A methionine at the very start of the target chain is our landmark today. It belongs to a PIN domain ribonuclease of the VapC toxin family, and the binder we set against it is a nanobody. The structures are models, and whether a change helps or hurts binding is a computed forecast that no experiment has checked.

Here is the target: MRLFIDTTAFVALEDEDDKEHKAALDYREKIRQGKTPFRALYTSNYILDEVFTLLRLKLSHRATLAFEENIKRSKILRILRVTPEIENVAWNIFKKYSDKDFSFTDCTSFALMEQEAISTAFTFDKHFQQYGFQTVP

And here is the starting nanobody: QVQLVESGGGLVQPGGSLRLSCVDSRSIDGVLVANWYRQAPGKERELVAALDPEGEANYADSVKGRFTISRDNAKNTVYLQMRDLKPEDTAVYYCNLWRGKGPGNDPWGQGTQVTVSS

In silico complex, binder last:
């Protein structure tokens, strides 16, 4: 089973002061212990760009470098590339849902998840459920 | 409007078997990912089985080898075959059918109760 990891989940895992920190750690442990059917983890270069920016601003330069090392060492996390084709699809989503508060980054995640048939996101952002995905924790 | 109905639950002894059914009023031909969740009293809803678009099944380790997810498009039904049931499998079971492509408002069904008691 495939799981997409969003910015809010990464930040919650790395920031001990995040209100979702405990929930994020507990769910990561459930995945590690095989208590879920999720076996393949995905994110994108756009998500990582947001995470690097937020960690640098909220925590420190050192914390951001440590996060990058962990991402690079992960054997089960695949980083999907937002291509110009995906950007075009994301832009069409962004234009279509003028009544939603989707960011462009959200729309790139939605486009990638649709392309890769990923039905579930590890996120604390309500926009994923609003777009029709399941969310965890 | 009737959307999604789970059935096939009941009271069973440890080691017993049940087959759960998930019937949707809409065609399931367009379903990309079929899921079974369960929720025990006082616990969070957890995903236990999934059938991906390539037709491959994935399971939580706690049910692997005992549960089998399948689908029959001609009968418009997704199944969860449960064997060697244990008391820890006691829960309300829910199915979820994901079709992709934009906002969906398919609510959870009422679920079907499975009770495993010695």
């Amino acid at each position: 089973m495939r799981l997409f990891i969003d910015t809010t989940a990464f930040v919650a895992l790395e920031d001990e002061d995040d209100k979702e920190h405990k929930a994020a750690l507990d769910y990561r442990e459930k995945i590690r212990q095989g208590k879920t059917p999720f076996r393949a983890l995905y994110t994108s270069n756009y998500i990582l760009d947001e995470v690097f920016t937020l960690l640098r601003l909220k925590l420190s330069h050192r914390a951001t470098l440590a996060f990058e090392e962990n991402i690079k060492r992960s054997k089960i996390l695949r980083i999907l590339r937002v291509t110009p084709e995906i950007e075009n699809v994301a832009w069409n989503i962004f234009k279509k849902y003028s009544d939603k508060d989707f960011s462009f980054t959200d729309c790139t995640s939605f486009a990638l998840m649709e392309q890769e048939a990923i039905s579930t996101a590890f996120t604390f952002d309500k926009h994923f459920q609003q777009y029709g995905f399941q969310t965890v924790p | 409007q009737v959307q999604l109905v789970e059935s096939g639950g009941g009271l069973v002894q440890p080691g017993g078997s049940l087959r759960l059914s998930c019937v949707d009023s809409r065609s399931i031909d367009g379903v990309l990912v079929a899921n079974w969740y369960r929720q025990a009293p006082g616990k969070e809803r957890e995903l236990v089985a999934a059938l991906d678009p390539e037709g491959e099944a994935n399971y939580a380790d706690s049910v692997k080898g005992r549960f089998t997810i399948s689908r029959d498009n001609a009968k418009n039904t997704v199944y969860l075959q449960m064997r060697d049931l244990k008391p820890e499998d006691t829960a309300v079971y829910y199915c979820n059918l994901w079709r992709g492509k934009g906002p969906g408002n398919d609510p959870w069904g009422q679920g079907t109760q499975v009770t495993v008691s010695s």

Numbering runs sequentially along each chain and follows no antibody scheme. Our landmark, the target's Met1, is surrounded by the binder's Val33, Leu47, Ala50 and Asn58. Nearby, Trp98 in the binder's CDR3 lies across the target's Ala117, Ile118, Ser119 and Phe133. Each mutant is built on, and compared with, the best design so far, which I call the incumbent.

We begin in CDR3 with Pro103Lys, which comes out behind in the prediction. The proline rests against the target's Tyr97 and Tyr131, whereas the lysine mutant cannot be placed reliably. A compact, rigid ring plausibly suits those aromatic neighbours better than a flexible, charged chain.

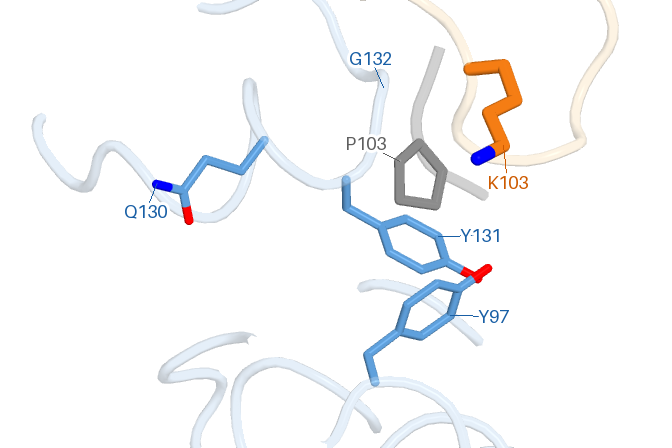
Pro103Lys, laid onto the earlier pose near the target's Tyr97 and Tyr131, with the old side chain gray, the new one orange and target residues blue. Throughout, dashed lines are the polar contacts of just the one model drawn; a bond that most other predictions lack is treated as absent in the text.

Next door, Gly102Leu is expected to reduce affinity sharply. The glycine's backbone hydrogen-bonds to the target's Glu114, and with leucine the model settles on no convincing complex. The loop may need glycine's conformational freedom, or there may be no room for a side chain.

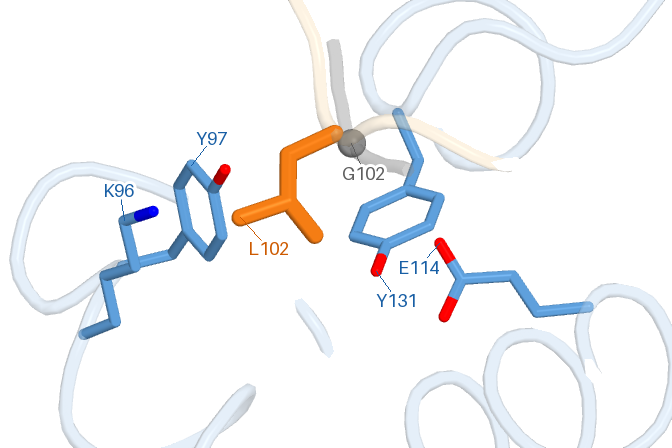
Gly102Leu beside the target's Lys96, Tyr97, Glu114 and Tyr131.

Over in CDR1, Val33Ser is predicted to impair binding severely. Valine sits against the target's Met1 and Ser119, and serine leaves the docking uncertain. My inference is that a smaller, polar group gives up a useful nonpolar fit.

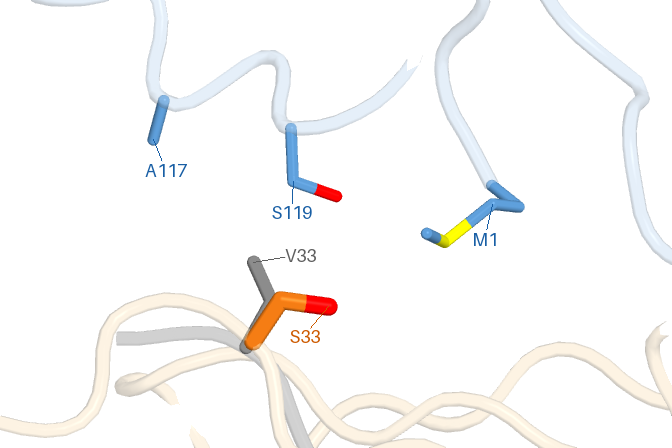
Val33Ser, laid onto the earlier pose near the target's Met1, Ala117 and Ser119.

With Asn58Glu, in CDR2, the mutant falls behind in the prediction. Asparagine touches the target's Met1 and hydrogen-bonds to its backbone. Glutamate yields no trustworthy arrangement, perhaps because its longer reach fits poorly here.

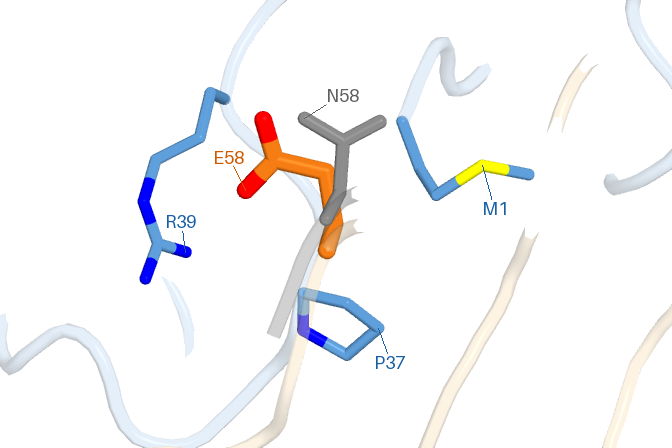
Asn58Glu with the target's Met1, Pro37 and Arg39.

Now take Val33Arg + Ala50Leu + Pro103Tyr, a combination expected to reduce affinity greatly. The binder's Val33 and Ala50 both contact the target's Met1, and Pro103 meets the two target tyrosines. All three grow, so crowding is a reasonable guess, but without a dependable model of the complex we cannot single out a cause.

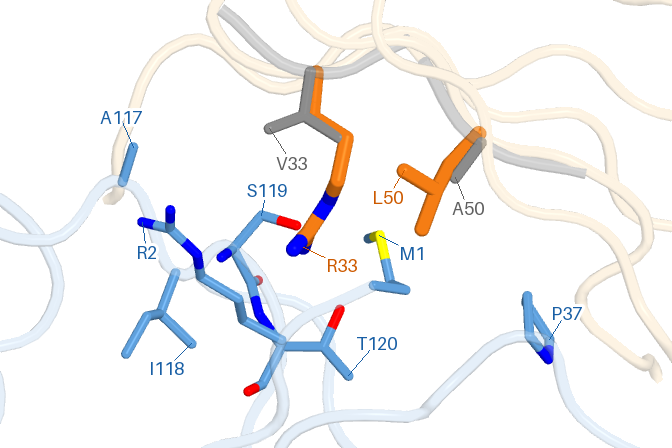
Val33Arg and Ala50Leu, laid onto the earlier pose near the target's Met1, Arg2 and Ala117 through Thr120.

Ala50Ser, on its own, is predicted to impair binding. This CDR2 alanine offers the target's Met1 a methyl group, and adding a hydroxyl leaves the binding mode unresolved. A polar group pressed against methionine would probably lose water without finding a hydrogen-bond partner.

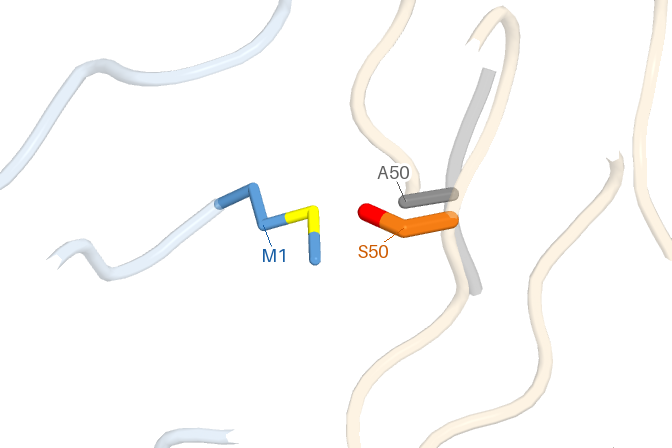
Ala50Ser next to the target's Met1.

Asn58Gly comes out ahead in the prediction. The hydrogen bond to the target's Met1 backbone disappears, glycine only grazes Met1 and Pro37, and the binder's Val33 also loses touch with Met1. Those losses do not explain a gain, although glycine might ease local strain. We carry this mutant forward as the incumbent.

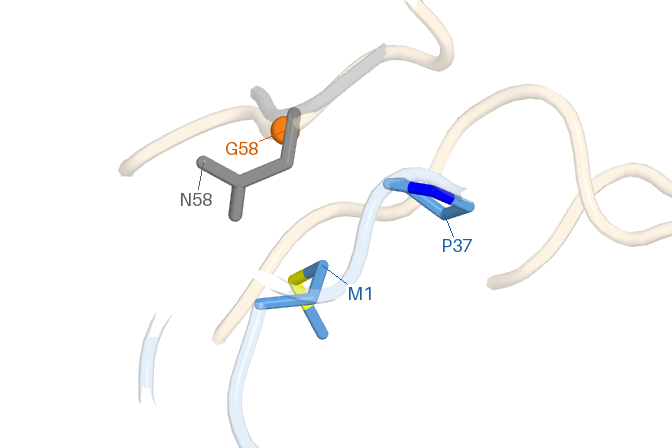
Asn58Gly with the target's Met1 and Pro37.

For Val33Ile, the expectation is a steep drop in affinity. In the incumbent, valine lies against the target's Ser119, and one extra carbon is enough to make the placement doubtful. Since serine also fares badly, this position seems to need a close match in size as well as nonpolar character.

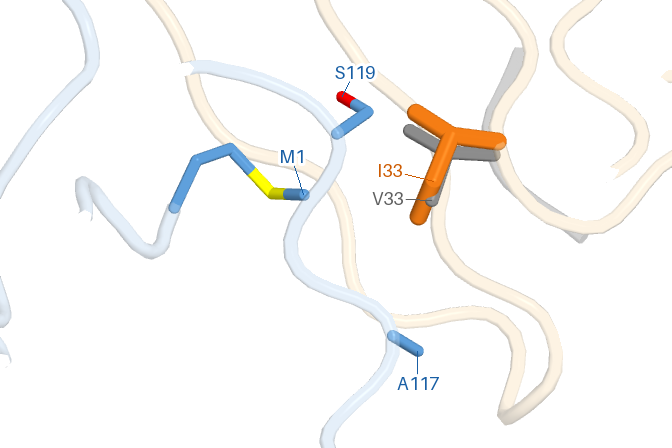
Val33Ile near the target's Met1, Ala117 and Ser119.

Asp29Ser + Gly30Ser + Gly58Asn lands behind the incumbent in the prediction. The two CDR1 positions have no lasting contact with the target before or after. Asn58 recovers its hydrogen bond and packing with the target's Met1, and the binder's Val33 touches Met1 again. The result agrees with the earlier preference for glycine over asparagine, though the serines may contribute.

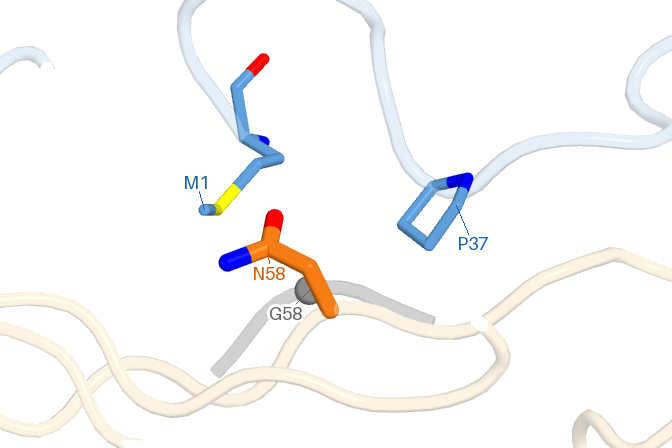
Gly58Asn with the target's Met1 and Pro37.

Tyr59Val + Asn96Asp + Pro103Glu is predicted to impair binding heavily. Position 59 keeps its hydrogen bond to the target's Arg39, as a backbone interaction can. Asp96 sits more firmly on the target's Gln134, and the binder's Asn105 gains a hydrogen bond to the backbone of target Phe133. Glu103, however, loses Tyr97 and only brushes Tyr131. That lost aromatic packing is a likely suspect, but the changes are not separated here.

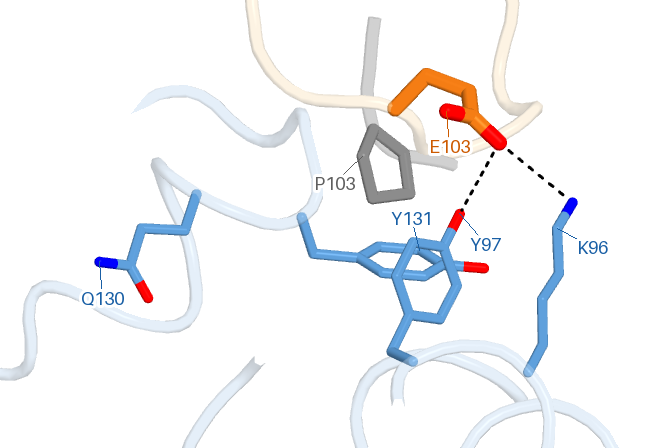
Pro103Glu among the target's Lys96, Tyr97, Gln130 and Tyr131.

Gly30Asp is expected to enhance affinity. Neither residue makes a persistent contact with the target, so the interface offers no direct explanation. Aspartate could restrain the CDR1 loop or act through its charge at a distance. This mutant becomes the incumbent.

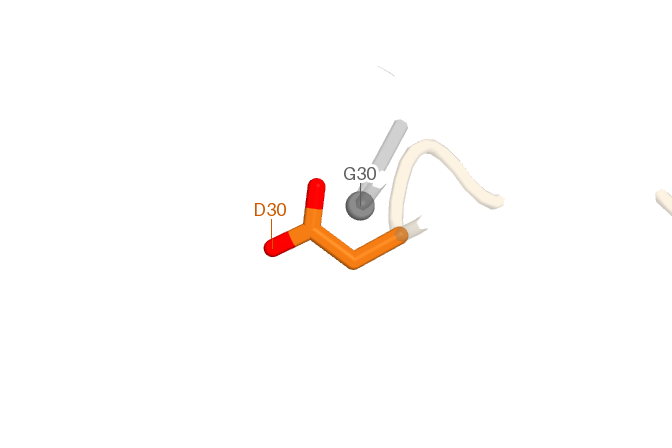
Gly30Asp, with no target residue close enough to be drawn.

Staying in CDR1, Asp29Glu + Leu32Lys + Ala34Val is predicted to improve binding. Positions 29 and 34 remain out of steady contact, while Lys32 now just reaches the target's Glu114, where its positive charge could be welcome. The binder's unchanged Asn35 also gains a hydrogen bond to the target's Ser119. The loop may be better seated, but the credit belongs to the group, and all three changes join the incumbent.

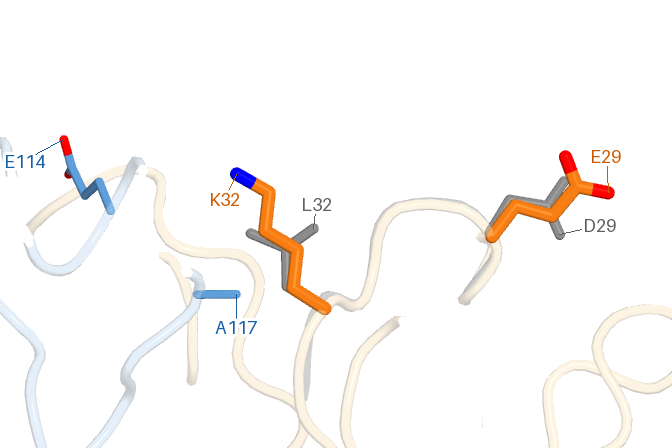
Leu32Lys and Asp29Glu, with the target's Glu114 and Ala117.

Gly58Arg comes out far behind in the prediction. Arginine packs against the target's Met1, which glycine hardly reaches, and the binder's Asn96 closes in on target Gln134. Meanwhile the binder loses the bond from Asn35 to target Ser119, along with a contact the incumbent makes between its Asp52 and Met1. The bulky side chain seems to shift the surrounding interface.

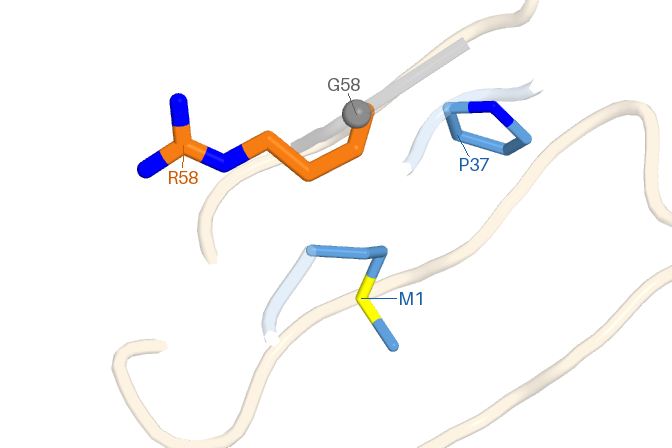
Gly58Arg beside the target's Met1 and Pro37.

Asp52Gly + Gly58Asn + Trp98Tyr is expected to reduce affinity by a wide margin. Gly52 lets go of the target's Met1, while Asn58 bonds to the Met1 backbone and packs with Met1 and Pro37. Tyr98 covers the same target residues as tryptophan but lacks its hydrogen bond to the Gly132 backbone, plausibly for want of the indole NH. Added contacts from the binder's Val33 to Met1, Gly104 to Gln130 and Asn105 to Gly132 do not compensate. Any of the three changes could be responsible.

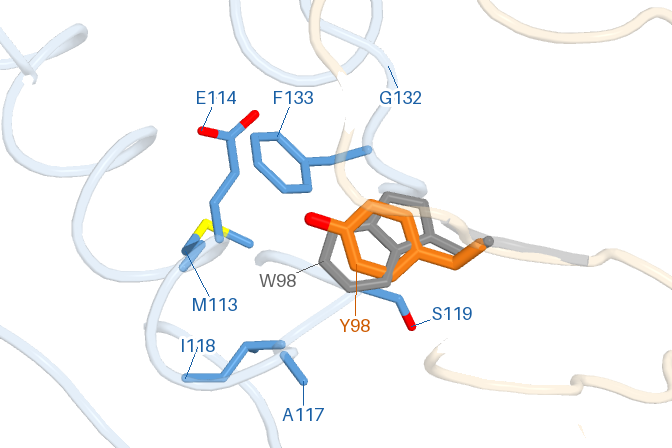
Trp98Tyr against the target's Ala117, Ile118, Ser119, Gly132 and Phe133.

The prediction for Gly58Val is that binding is badly impaired. Valine makes fuller contact than glycine with the target's Met1 and Pro37. As with arginine, though, the binder's Asn35 loses target Ser119 and its Asp52 loses Met1. A side chain that branches so near the backbone may act as a wedge.

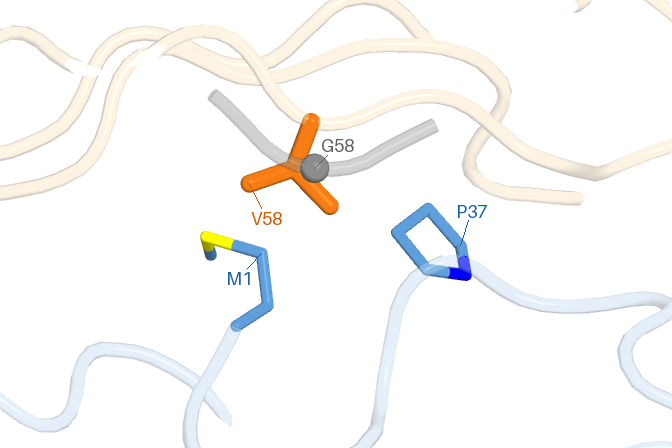
Gly58Val with the target's Met1 and Pro37.

Gly58Ala comes out about level in the prediction. The methyl group settles against the target's Met1 as the binder's Asp52 releases it, and the Asn35 hydrogen bond survives. This looks like an even trade, and the incumbent keeps its glycine.

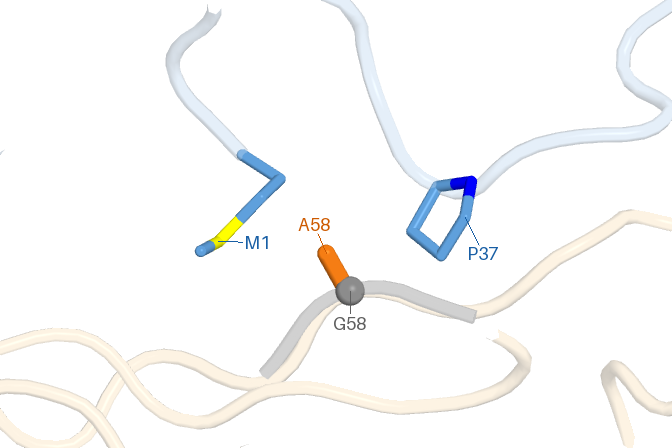
Gly58Ala near the target's Met1 and Pro37.

Gly58Asp is expected to leave affinity essentially unchanged. Aspartate hydrogen-bonds to the target's Met1 backbone and packs with Met1 and Pro37. The binder's Val33 regains Met1, Asp52 loses it, and Asn35 again keeps its bond. These contacts do not tell us why aspartate matches glycine when asparagine, in an earlier background, does not. The incumbent stays.

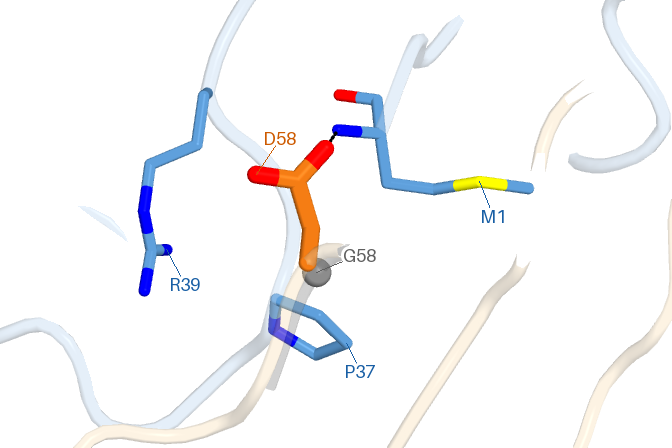
Gly58Asp with the target's Met1, Pro37 and Arg39.

Asn35Lys + Gly58Pro + Asn96Ser trails far behind in the prediction. The changes replace the binder's hydrogen-bond partner for target Ser119, stiffen the backbone near Met1, and shorten a residue that skims Gln134. No credible complex emerges, and we cannot apportion the loss among them.

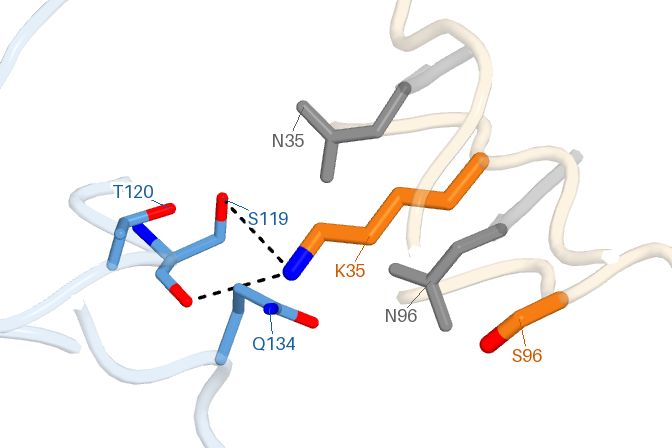
Asn35Lys and Asn96Ser near the target's Ser119, Thr120 and Gln134.

That leaves the best design overall, Asp29Glu + Gly30Asp + Leu32Lys + Ala34Val + Asn58Gly. It comes out far ahead of the start in the prediction, with a confidently modelled interface.

Its sequence is: QVQLVESGGGLVQPGGSLRLSCVDSRSIEDVKVVNWYRQAPGKERELVAALDPEGEAGYADSVKGRFTISRDNAKNTVYLQMRDLKPEDTAVYYCNLWRGKGPGNDPWGQGTQVTVSS

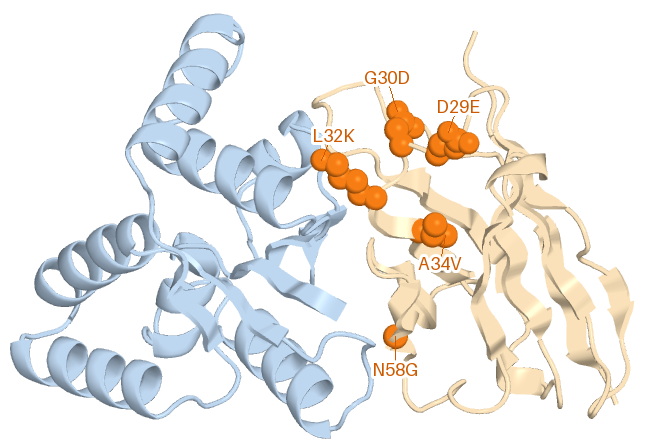
The whole final complex, with the target pale blue, the binder pale orange and the side chains that differ from the start as orange spheres.

So what does this target want? Around its Met1, Ala117 and Ser119, the predictions favor a close fit from modest side chains: the binder's Ala50 and Asp52 against Met1, Pro53 against Ala117, Val33 against Ala117 and Ser119, and Asn35 hydrogen-bonded to Ser119. Binder position 58 does well as glycine, with alanine or aspartate about equal.

In CDR3, the models favor flexible Gly102, compact Pro103 against the target's Tyr97 and Tyr131, and a large aromatic at 98, where tryptophan adds a hydrogen bond to target Gly132. The binder's Leu47, Tyr59, Ala60 and Asp61 hold the target loop from Gly34 to Arg39, including a salt bridge from Asp61 to Arg39, and its Trp108 covers target Gln134. These framework contacts and the tryptophan at 98 are never tested singly, so their importance is inferred from the structure.

The predictions argue against resizing the binder's Val33, making Ala50 polar, adding bulk at 102, or placing a long charged chain at 103. They also disfavor long or beta-branched side chains at 58, even those that add contact with the target. The gains they favor come from removing a side chain beside the target's Met1 and from adjusting CDR1 positions that make little or no contact of their own.